Antibody variants against a bacterial DUF4250 domain-containing protein

A tyrosine on a helix, with aspartates scattered nearby, stands out in this site on a bacterial DUF4250 domain-containing protein. The binder is an antibody Fv with a heavy chain (HC) and a light chain (LC).

Target sequence: MKIDAEKTDINILLSIVNMKLRDDFSDLDDFSAYYDIKKEALEERLKNHGYEYSVSNKQFIKKA

Starting design: VH: EVQLVQSGAEVKKPGESLKISCKGSGYTSDKNAIGWVRQMPGKGLEWMGYILMNQGTTRYSEKFKVQVTISADKSISTAYLQWSSLKASDTAMYYCARRLFRPGRNKGFDVWGQGTLVTVSS VL: DIVMTQTPLSLSVTPGQPASISCRSSQSLLHRNGKNLLHWYLQKPGQSPQLLIYEASNRASGVPDRFSGSGSGTDFTLKISRVEAEDVGVYYCMQNYKLTITFGQGTKVEIK

In silico complex, binder last:
Amino acid sequence: MKIDAEKTDINILLSIVNMKLRDDFSDLDDFSAYYDIKKEALEERLKNHGYEYSVSNKQFIKKA
Amino acid sequence: EVQLVQSGAEVKKPGESLKISCKGSGYTSDKNAIGWVRQMPGKGLEWMGYILMNQGTTRYSEKFKVQVTISADKSISTAYLQWSSLKASDTAMYYCARRLFRPGRNKGFDVWGQGTLVTVSS
Amino acid sequence: DIVMTQTPLSLSVTPGQPASISCRSSQSLLHRNGKNLLHWYLQKPGQSPQLLIYEASNRASGVPDRFSGSGSGTDFTLKISRVEAEDVGVYYCMQNYKLTITFGQGTKVEIK
């Protein structure tokens, strides 16, 4: 599965990333390194759409 | 065979700089992290930080984040640990260790270097 | 940071007898995928640490079956069913549940 942090539809990106973080990877560092995704680009794009990575939940969640 | 080979022992004086290395070989891919672990004489293991080899992202223990710099040159599969000004209390064995990124499995540090002894004395 | 507490800090064991080492974490290490991100290492005298058990209960390649790991959440145990001379060294638990990795203090195992 190819994941493009800059081009993938934002709702699809969020869904895939959170699913992989739930099922397959221990944290965001693991996920981004395995898929060779620039973590900063992923975080910035999701932040621009209202989502931040929660270290405690190990998920991107809606900002308050 | 996956191996981590560290640079040789160092004898330094307080205030000197130092950069030690950890070179991966075998089937080491850039889909891994290289961590640095300190062991002071007669003491336990202390994680200092890691670097994601394919992204260059670093994470540091709070204790070490202003004391050392972790870097890498992924073109030669090598990670570095660097001090700008050594102290006598930096006398320790320093290990590098690898963590592989795989879906559904986390083995922690599964491959370790042989260690680099750093002695800092006046 | 997650504090990892090992007990005992030292063991003196007659060859052939069992040994048990406890590791407790200040927070749960149980990931949403059902795995505990707790690992055990052995550092034999004069050697680098080596992985023994990963994800609380899985033996690493080449590790004898006399080593076993158990536990979940915050309470973990490493057992050696029959201690042999080559088992001497310092045992560490380690968590990588959080990005900031921590080790236990170590448990020194000696033959008496």

All structures and binding effects here come from computation, not from experiment. Antibody residues are marked HC or LC, and numbered residues without a mark belong to the target. Numbering runs sequentially along each chain. Each round alters the working design, the best variant so far, and is compared with it.

1. What does HC p.Gly104Ile do in CDR-H3? Result: Predicted affinity falls, and the glycine stays. Both residues make the same backbone-to-backbone hydrogen bond with Asp24, so the contacts do not explain the loss. The loop may need a shape that glycine adopts more easily.

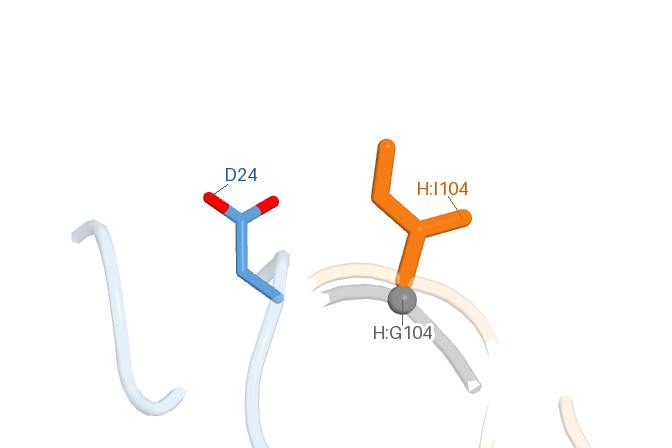
HC p.Gly104Ile beside Asp24, with the old residue in gray, the new side chain in orange and the target in blue. These views use one predicted model apiece and draw its polar contacts as dashes; the discussion ignores those that don't recur across predictions.

2. How does HC p.Pro103Lys, one position earlier, fare? Result: It is expected to hurt and is dropped. Lysine rests against Asp24, Phe25 and Tyr34 as proline does, but brings a positive charge near the target's Lys20. That repulsion, or the loss of proline's rigidity, may be the cost.

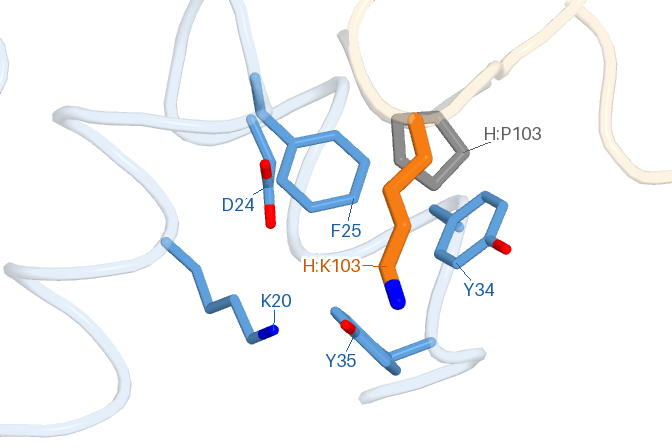
HC p.Pro103Lys among the target's Lys20, Asp24, Phe25, Tyr34 and Tyr35.

3. What follows from HC p.Phe101Lys, also in CDR-H3? Result: Predicted affinity drops, so the working design stands. Lysine still meets Asp30 and Ala33 and adds a salt bridge to Asp30, but gives up the ring's contact with Tyr34. HC Asn54 also stops leaning on Ala33, and LC His31 loses its hydrogen bond to the Ser26 backbone. The position seems to prefer a nonpolar side chain.

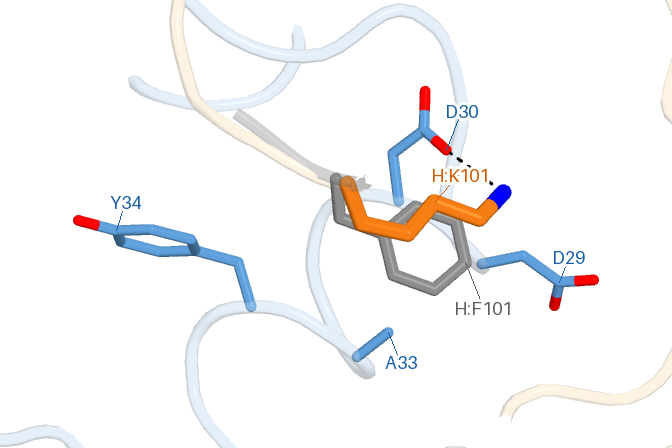
HC p.Phe101Lys with the target's Asp29, Asp30, Ala33 and Tyr34.

4. What if HC p.Arg99Ser in CDR-H3 is paired with LC p.Leu99Val in CDR-L3? Result: The pair is expected to hurt, and neither is kept. Serine abandons the salt bridge to Asp30, while valine retains Asp27 but no longer reaches Asp29. Elsewhere, Asp36 gains a salt bridge with HC Lys31 but also a like-charged neighbor, HC Asp30. Losing the arginine is a plausible cause, though the mutations are not separated.

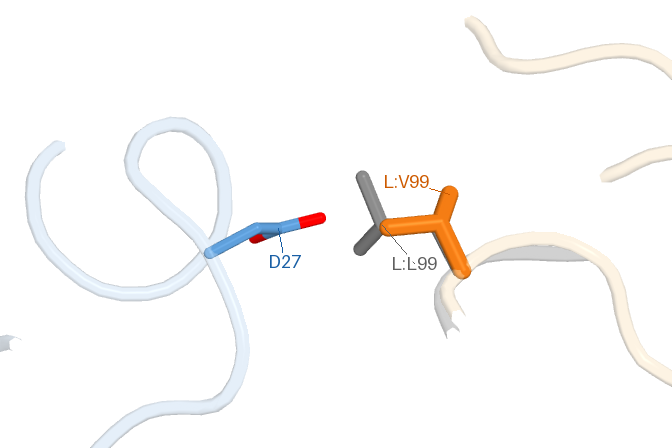
LC p.Leu99Val near the target's Asp27, with the old binder overlaid on the new pose.

5. How does HC p.Gly104Leu compare with the working design? Result: Predicted affinity falls, and glycine remains. Leucine preserves the backbone bond and lies against Asp24, but HC Pro103 loses its own contact there. LC Arg32 gains one with Arg22. As with isoleucine, bulk may disturb the loop.

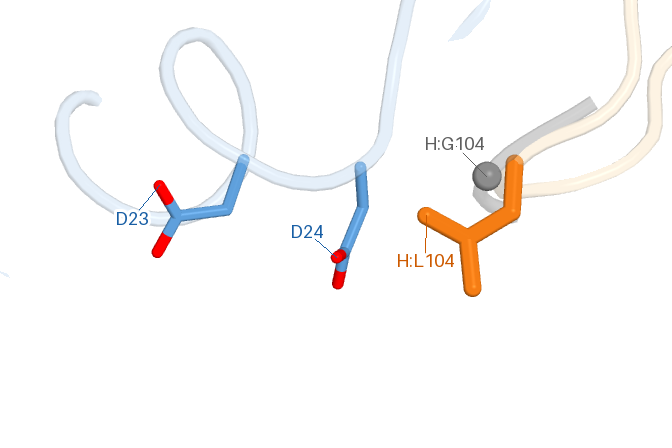
HC p.Gly104Leu next to the target's Asp23 and Asp24.

6. What is the effect of HC p.Gln55Ala in CDR-H2? Result: Predicted affinity holds about level, and the mutation is not adopted. Alanine gives up the hydrogen bond to the Ile37 backbone and only grazes Ala33, while HC Lys31 gains a salt bridge to Asp36. The lost bond may be worth little, or the new bridge may offset it.

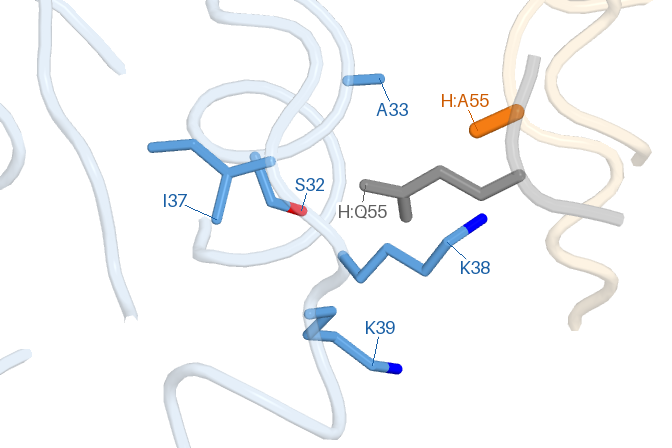
HC p.Gln55Ala with the target's Ser32, Ala33 and Ile37 to Lys39.

7. What happens with HC p.Asn54Arg and HC p.Gln55Asp together in CDR-H2? Result: Predicted affinity falls sharply, and both are discarded. The original asparagine and glutamine hydrogen-bond to the backbones of Ala33 and Ile37, respectively. The variant cannot be placed reliably on the target, so its contacts offer no explanation and neither mutation can be singled out.

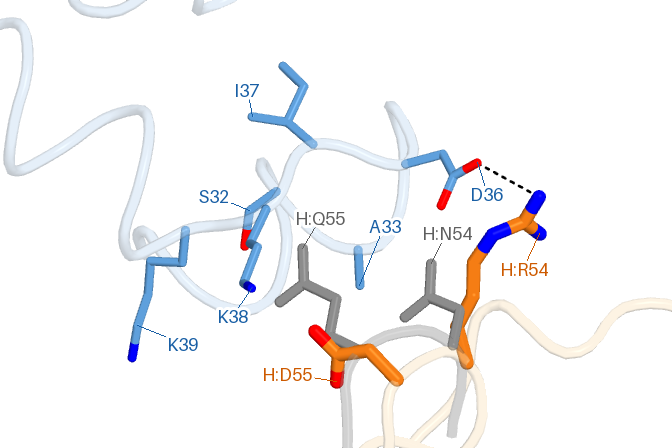
HC p.Asn54Arg and HC p.Gln55Asp with the target's Ser32, Ala33 and Asp36 to Lys39.

8. What do two tyrosines, HC p.Gln55Tyr and HC p.Gly104Tyr, bring? Result: They are expected to hurt and are left out. HC Tyr55 trades the Ile37 backbone bond for one to Asp36 and lies along Asp36 to Lys38. HC Tyr104 adds a hydrogen bond to Asp24, but HC Pro103 again loses touch with that residue. The outcome fits a preference for HC Gly104 without isolating it.

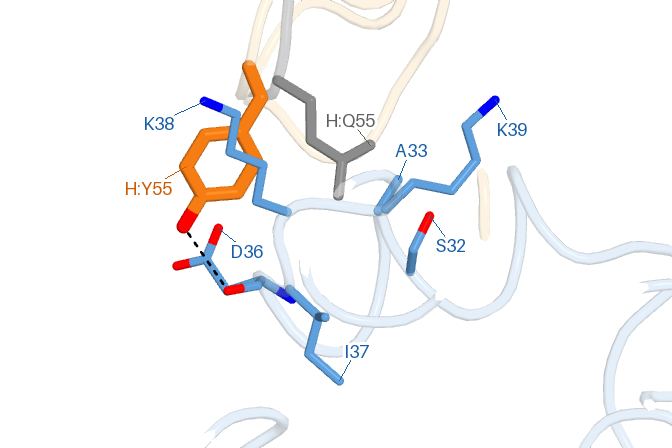
HC p.Gln55Tyr with the target's Ser32, Ala33 and Asp36 to Lys39.

9. How does HC p.Arg102Ile in CDR-H3 fare? Result: Predicted affinity rises, and this becomes the working design. Arginine only brushes Asp24, Phe25 and Tyr34, and isoleucine only Asp24, so direct contacts explain little. An effect on the loop's shape is possible.

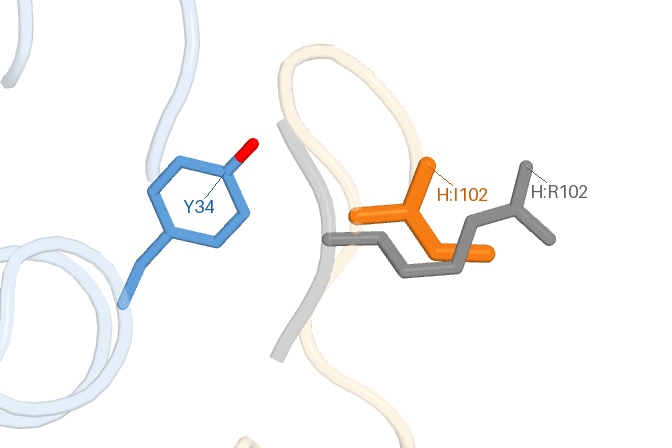
HC p.Arg102Ile near the target's Tyr34.

10. What does the neighboring HC p.Phe101Ile do? Result: It is expected to help and is carried forward. In the working design, phenylalanine meets Asp30 and Ala33, whereas isoleucine sits against Phe25, Asp30 and Tyr34. HC Asn54 eases off Ala33. A compact, branched hydrophobic group may fit better beside the target's aromatic rings.

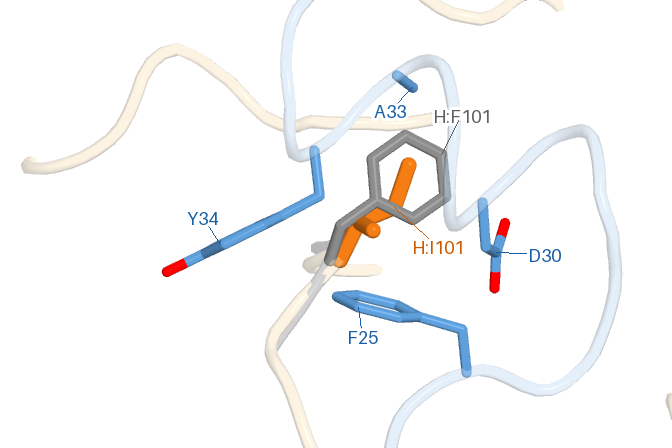
HC p.Phe101Ile among the target's Phe25, Asp30, Ala33 and Tyr34.

11. What comes of LC p.Lys98Leu in CDR-L3? Result: Predicted affinity is essentially unchanged, so lysine stays. Neither side chain makes lasting contact with the target, which fits the neutral outcome.

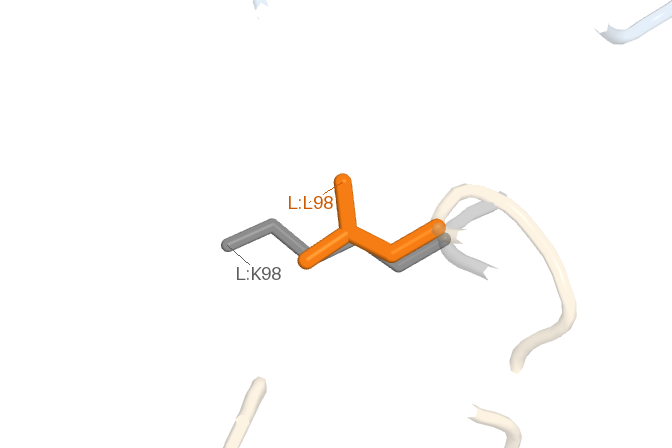
LC p.Lys98Leu, with no target residue close enough to show.

12. What if HC p.Gln55Trp accompanies LC p.Leu99Arg? Result: The pair is expected to make little difference and is not kept. Tryptophan stretches along Asp36 to Lys38 and retains the Ile37 backbone bond, but loses the contacts glutamine now makes with Ser32 and Ala33. Arginine keeps Asp27 and reaches Val55, while coming near the positive Lys39. Gains and costs may cancel.

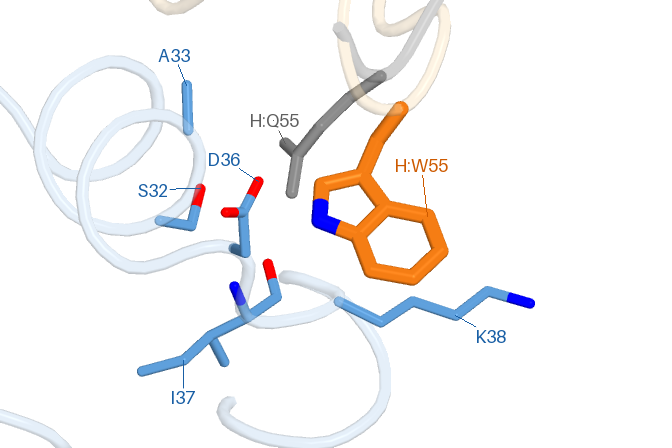
HC p.Gln55Trp with the target's Ser32, Ala33 and Asp36 to Lys38.

13. How do LC p.Asn33Asp in CDR-L1 and LC p.Tyr97Leu in CDR-L3 perform? Result: Predicted affinity declines, and both are dropped. Aspartate stays against Asp23, placing acid beside acid. Leucine keeps the backbone hydrogen bond to Lys58 but lacks the ring's contact with it, and HC Asn106 loses its bond to Ser26. Either mutation could be responsible.

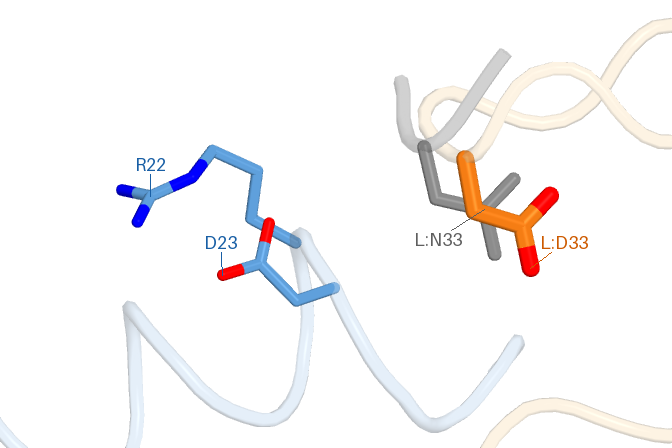
LC p.Asn33Asp beside the target's Arg22 and Asp23.

14. What about HC p.Arg59Asn in CDR-H2 with LC p.Leu37Gln in CDR-L1? Result: Predicted affinity scarcely moves, and the working design stands. Asparagine replaces the salt bridge to Asp29 with a hydrogen bond and removes a positive charge near Lys39. Glutamine bonds to Ser26, which leucine only skims, while HC Asn106 lets go of it. These look like roughly even trades.

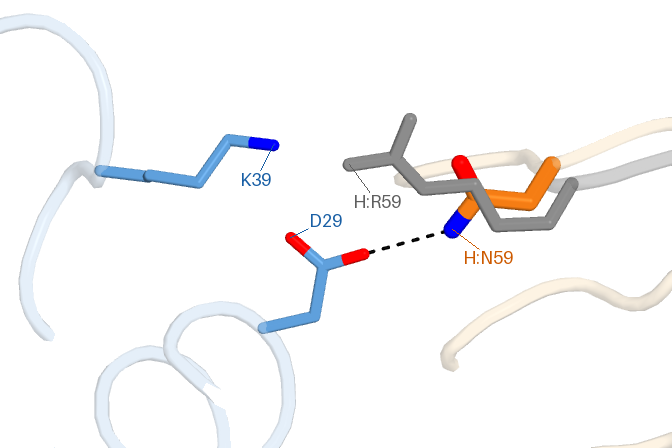
HC p.Arg59Asn with the target's Asp29 and Lys39.

15. What happens when LC p.Lys98Leu is combined with LC p.Thr100Pro in CDR-L3? Result: The pair is expected to help, and both join the working design. LC Leu98 now reaches Val55, while LC Leu99 leaves Asp27. Neither threonine nor proline holds a contact with the target. Since the leucine alone is neutral in round 11, proline may shape the loop to bring it into place, though proline is not tried alone.

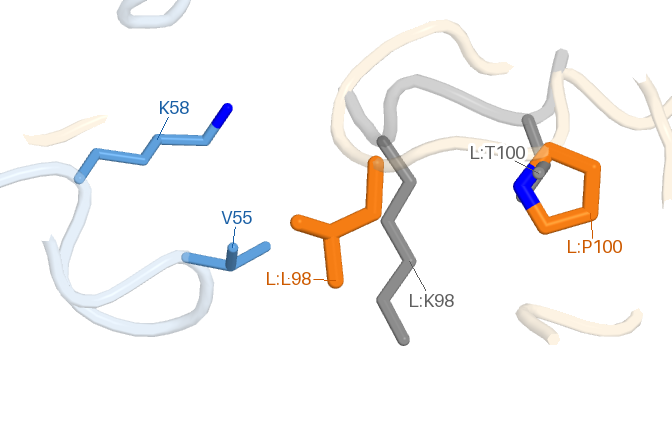
LC p.Lys98Leu and LC p.Thr100Pro near the target's Val55 and Lys58.

16. What do HC p.Tyr50Val in CDR-H2 and LC p.Tyr97Val do together? Result: Predicted affinity falls, so both tyrosines stay. HC Val50 loses the hydrogen bond to Asp29, and LC Val97 keeps only the backbone bond to Lys58. New CDR-H2 contacts with Ala33 apparently do not compensate. Valine seems too short to stand in for these rings, but the loss cannot be divided between the sites.

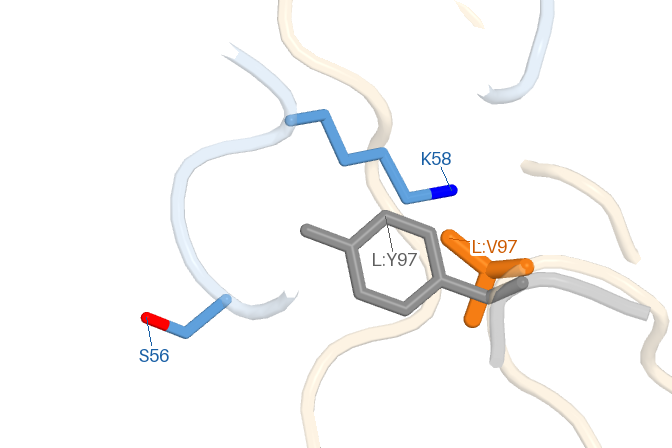
LC p.Tyr97Val beside the target's Ser56 and Lys58.

17. What follows from HC p.Gln55Leu with LC p.Arg32Ser in CDR-L1? Result: Predicted affinity rises, and both are carried forward. Leucine exchanges hydrogen bonds to the Ser32 and Ile37 backbones for a seat against Ser32, Ala33 and Asp36. Serine leaves arginine's partner, Gln59, to touch Arg22 and bond to its backbone. HC Tyr50 also settles against Asp29, while HC Lys31 loses its bond to the Tyr34 backbone. Either mutation, or both, may supply the gain.

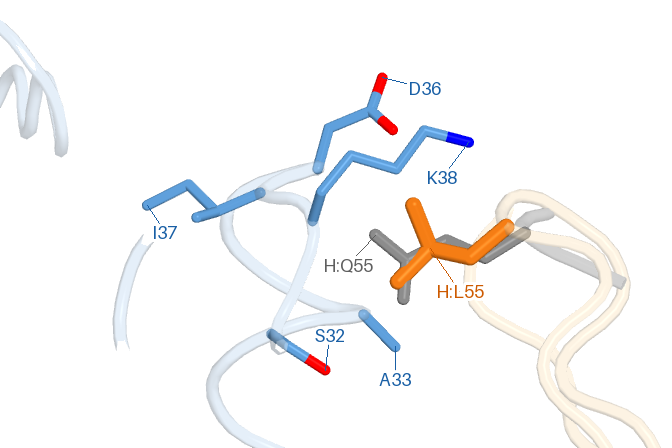
HC p.Gln55Leu with the target's Ser32, Ala33 and Asp36 to Lys38.

18. How does HC p.Ile101Phe, restoring the starting residue, fare in this setting? Result: It is expected to hurt, and isoleucine stays. The ring keeps Asp30 but swaps Phe25 for Ala33. This agrees with round 10 and suggests that reaching Phe25 matters.

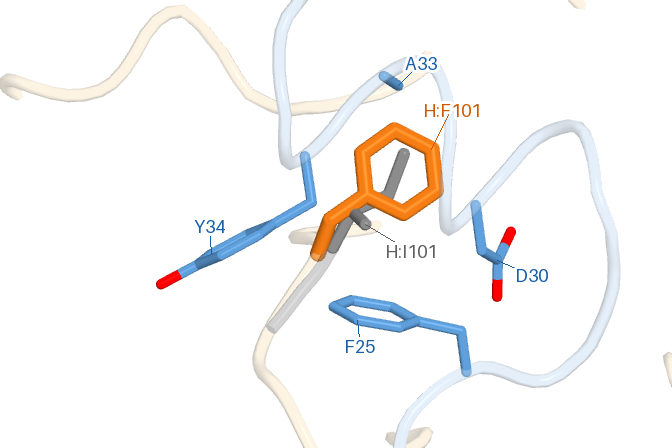
HC p.Ile101Phe among the target's Phe25, Asp30, Ala33 and Tyr34.

The best design overall is the one from round 17, with predicted affinity far above that of the start. It carries HC p.Gln55Leu, HC p.Phe101Ile, HC p.Arg102Ile, LC p.Arg32Ser, LC p.Lys98Leu and LC p.Thr100Pro, and its interface is modelled with confidence.

Final design: VH: EVQLVQSGAEVKKPGESLKISCKGSGYTSDKNAIGWVRQMPGKGLEWMGYILMNLGTTRYSEKFKVQVTISADKSISTAYLQWSSLKASDTAMYYCARRLIIPGRNKGFDVWGQGTLVTVSS VL: DIVMTQTPLSLSVTPGQPASISCRSSQSLLHSNGKNLLHWYLQKPGQSPQLLIYEASNRASGVPDRFSGSGSGTDFTLKISRVEAEDVGVYYCMQNYLLPITFGQGTKVEIK

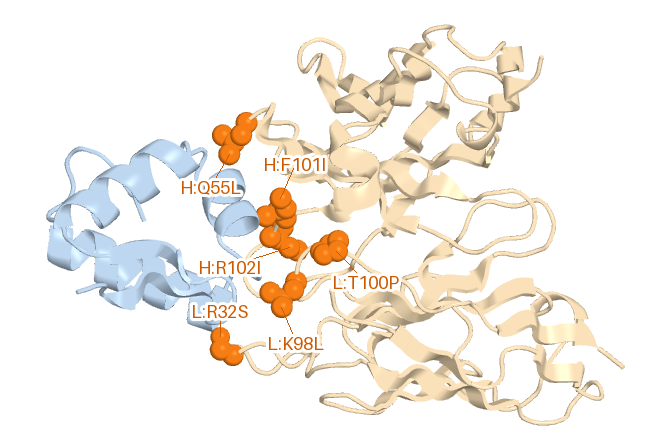
The whole final complex, with the target in pale blue, the binder in pale orange and side chains that differ from the start as orange spheres.

What does this target want from a binder? The predictions favor a compact, largely nonpolar stretch of CDR-H3 over Asp24, Phe25 and Tyr34. That means isoleucine at HC 101 and HC 102, proline at HC 103, and glycine at HC 104 bonding through its backbone. Polar partners meet the nearby acids, with HC Arg99 at Asp30 and HC Tyr50 and HC Arg59 at Asp29, although these are varied only in paired mutations.

Around this center, the favored design lays the aromatic LC Tyr97 against Lys58 and the hydrophobic LC Leu98, accompanied by LC Pro100, against Val55. Leucine at HC 55 and a small polar serine at LC 32 are favored as a pair. HC Asn54 and LC His31 supply hydrogen bonds to the target's backbone.

The predictions argue against bulk at HC 104, lysine at HC 101 or HC 103, and above all the combination of HC Arg54 and HC Asp55. Variants that remove HC Arg99, HC Tyr50 or LC Tyr97 also lose predicted affinity. An added salt bridge or hydrogen bond is not enough by itself, since side-chain fit and loop shape appear to count at least as much.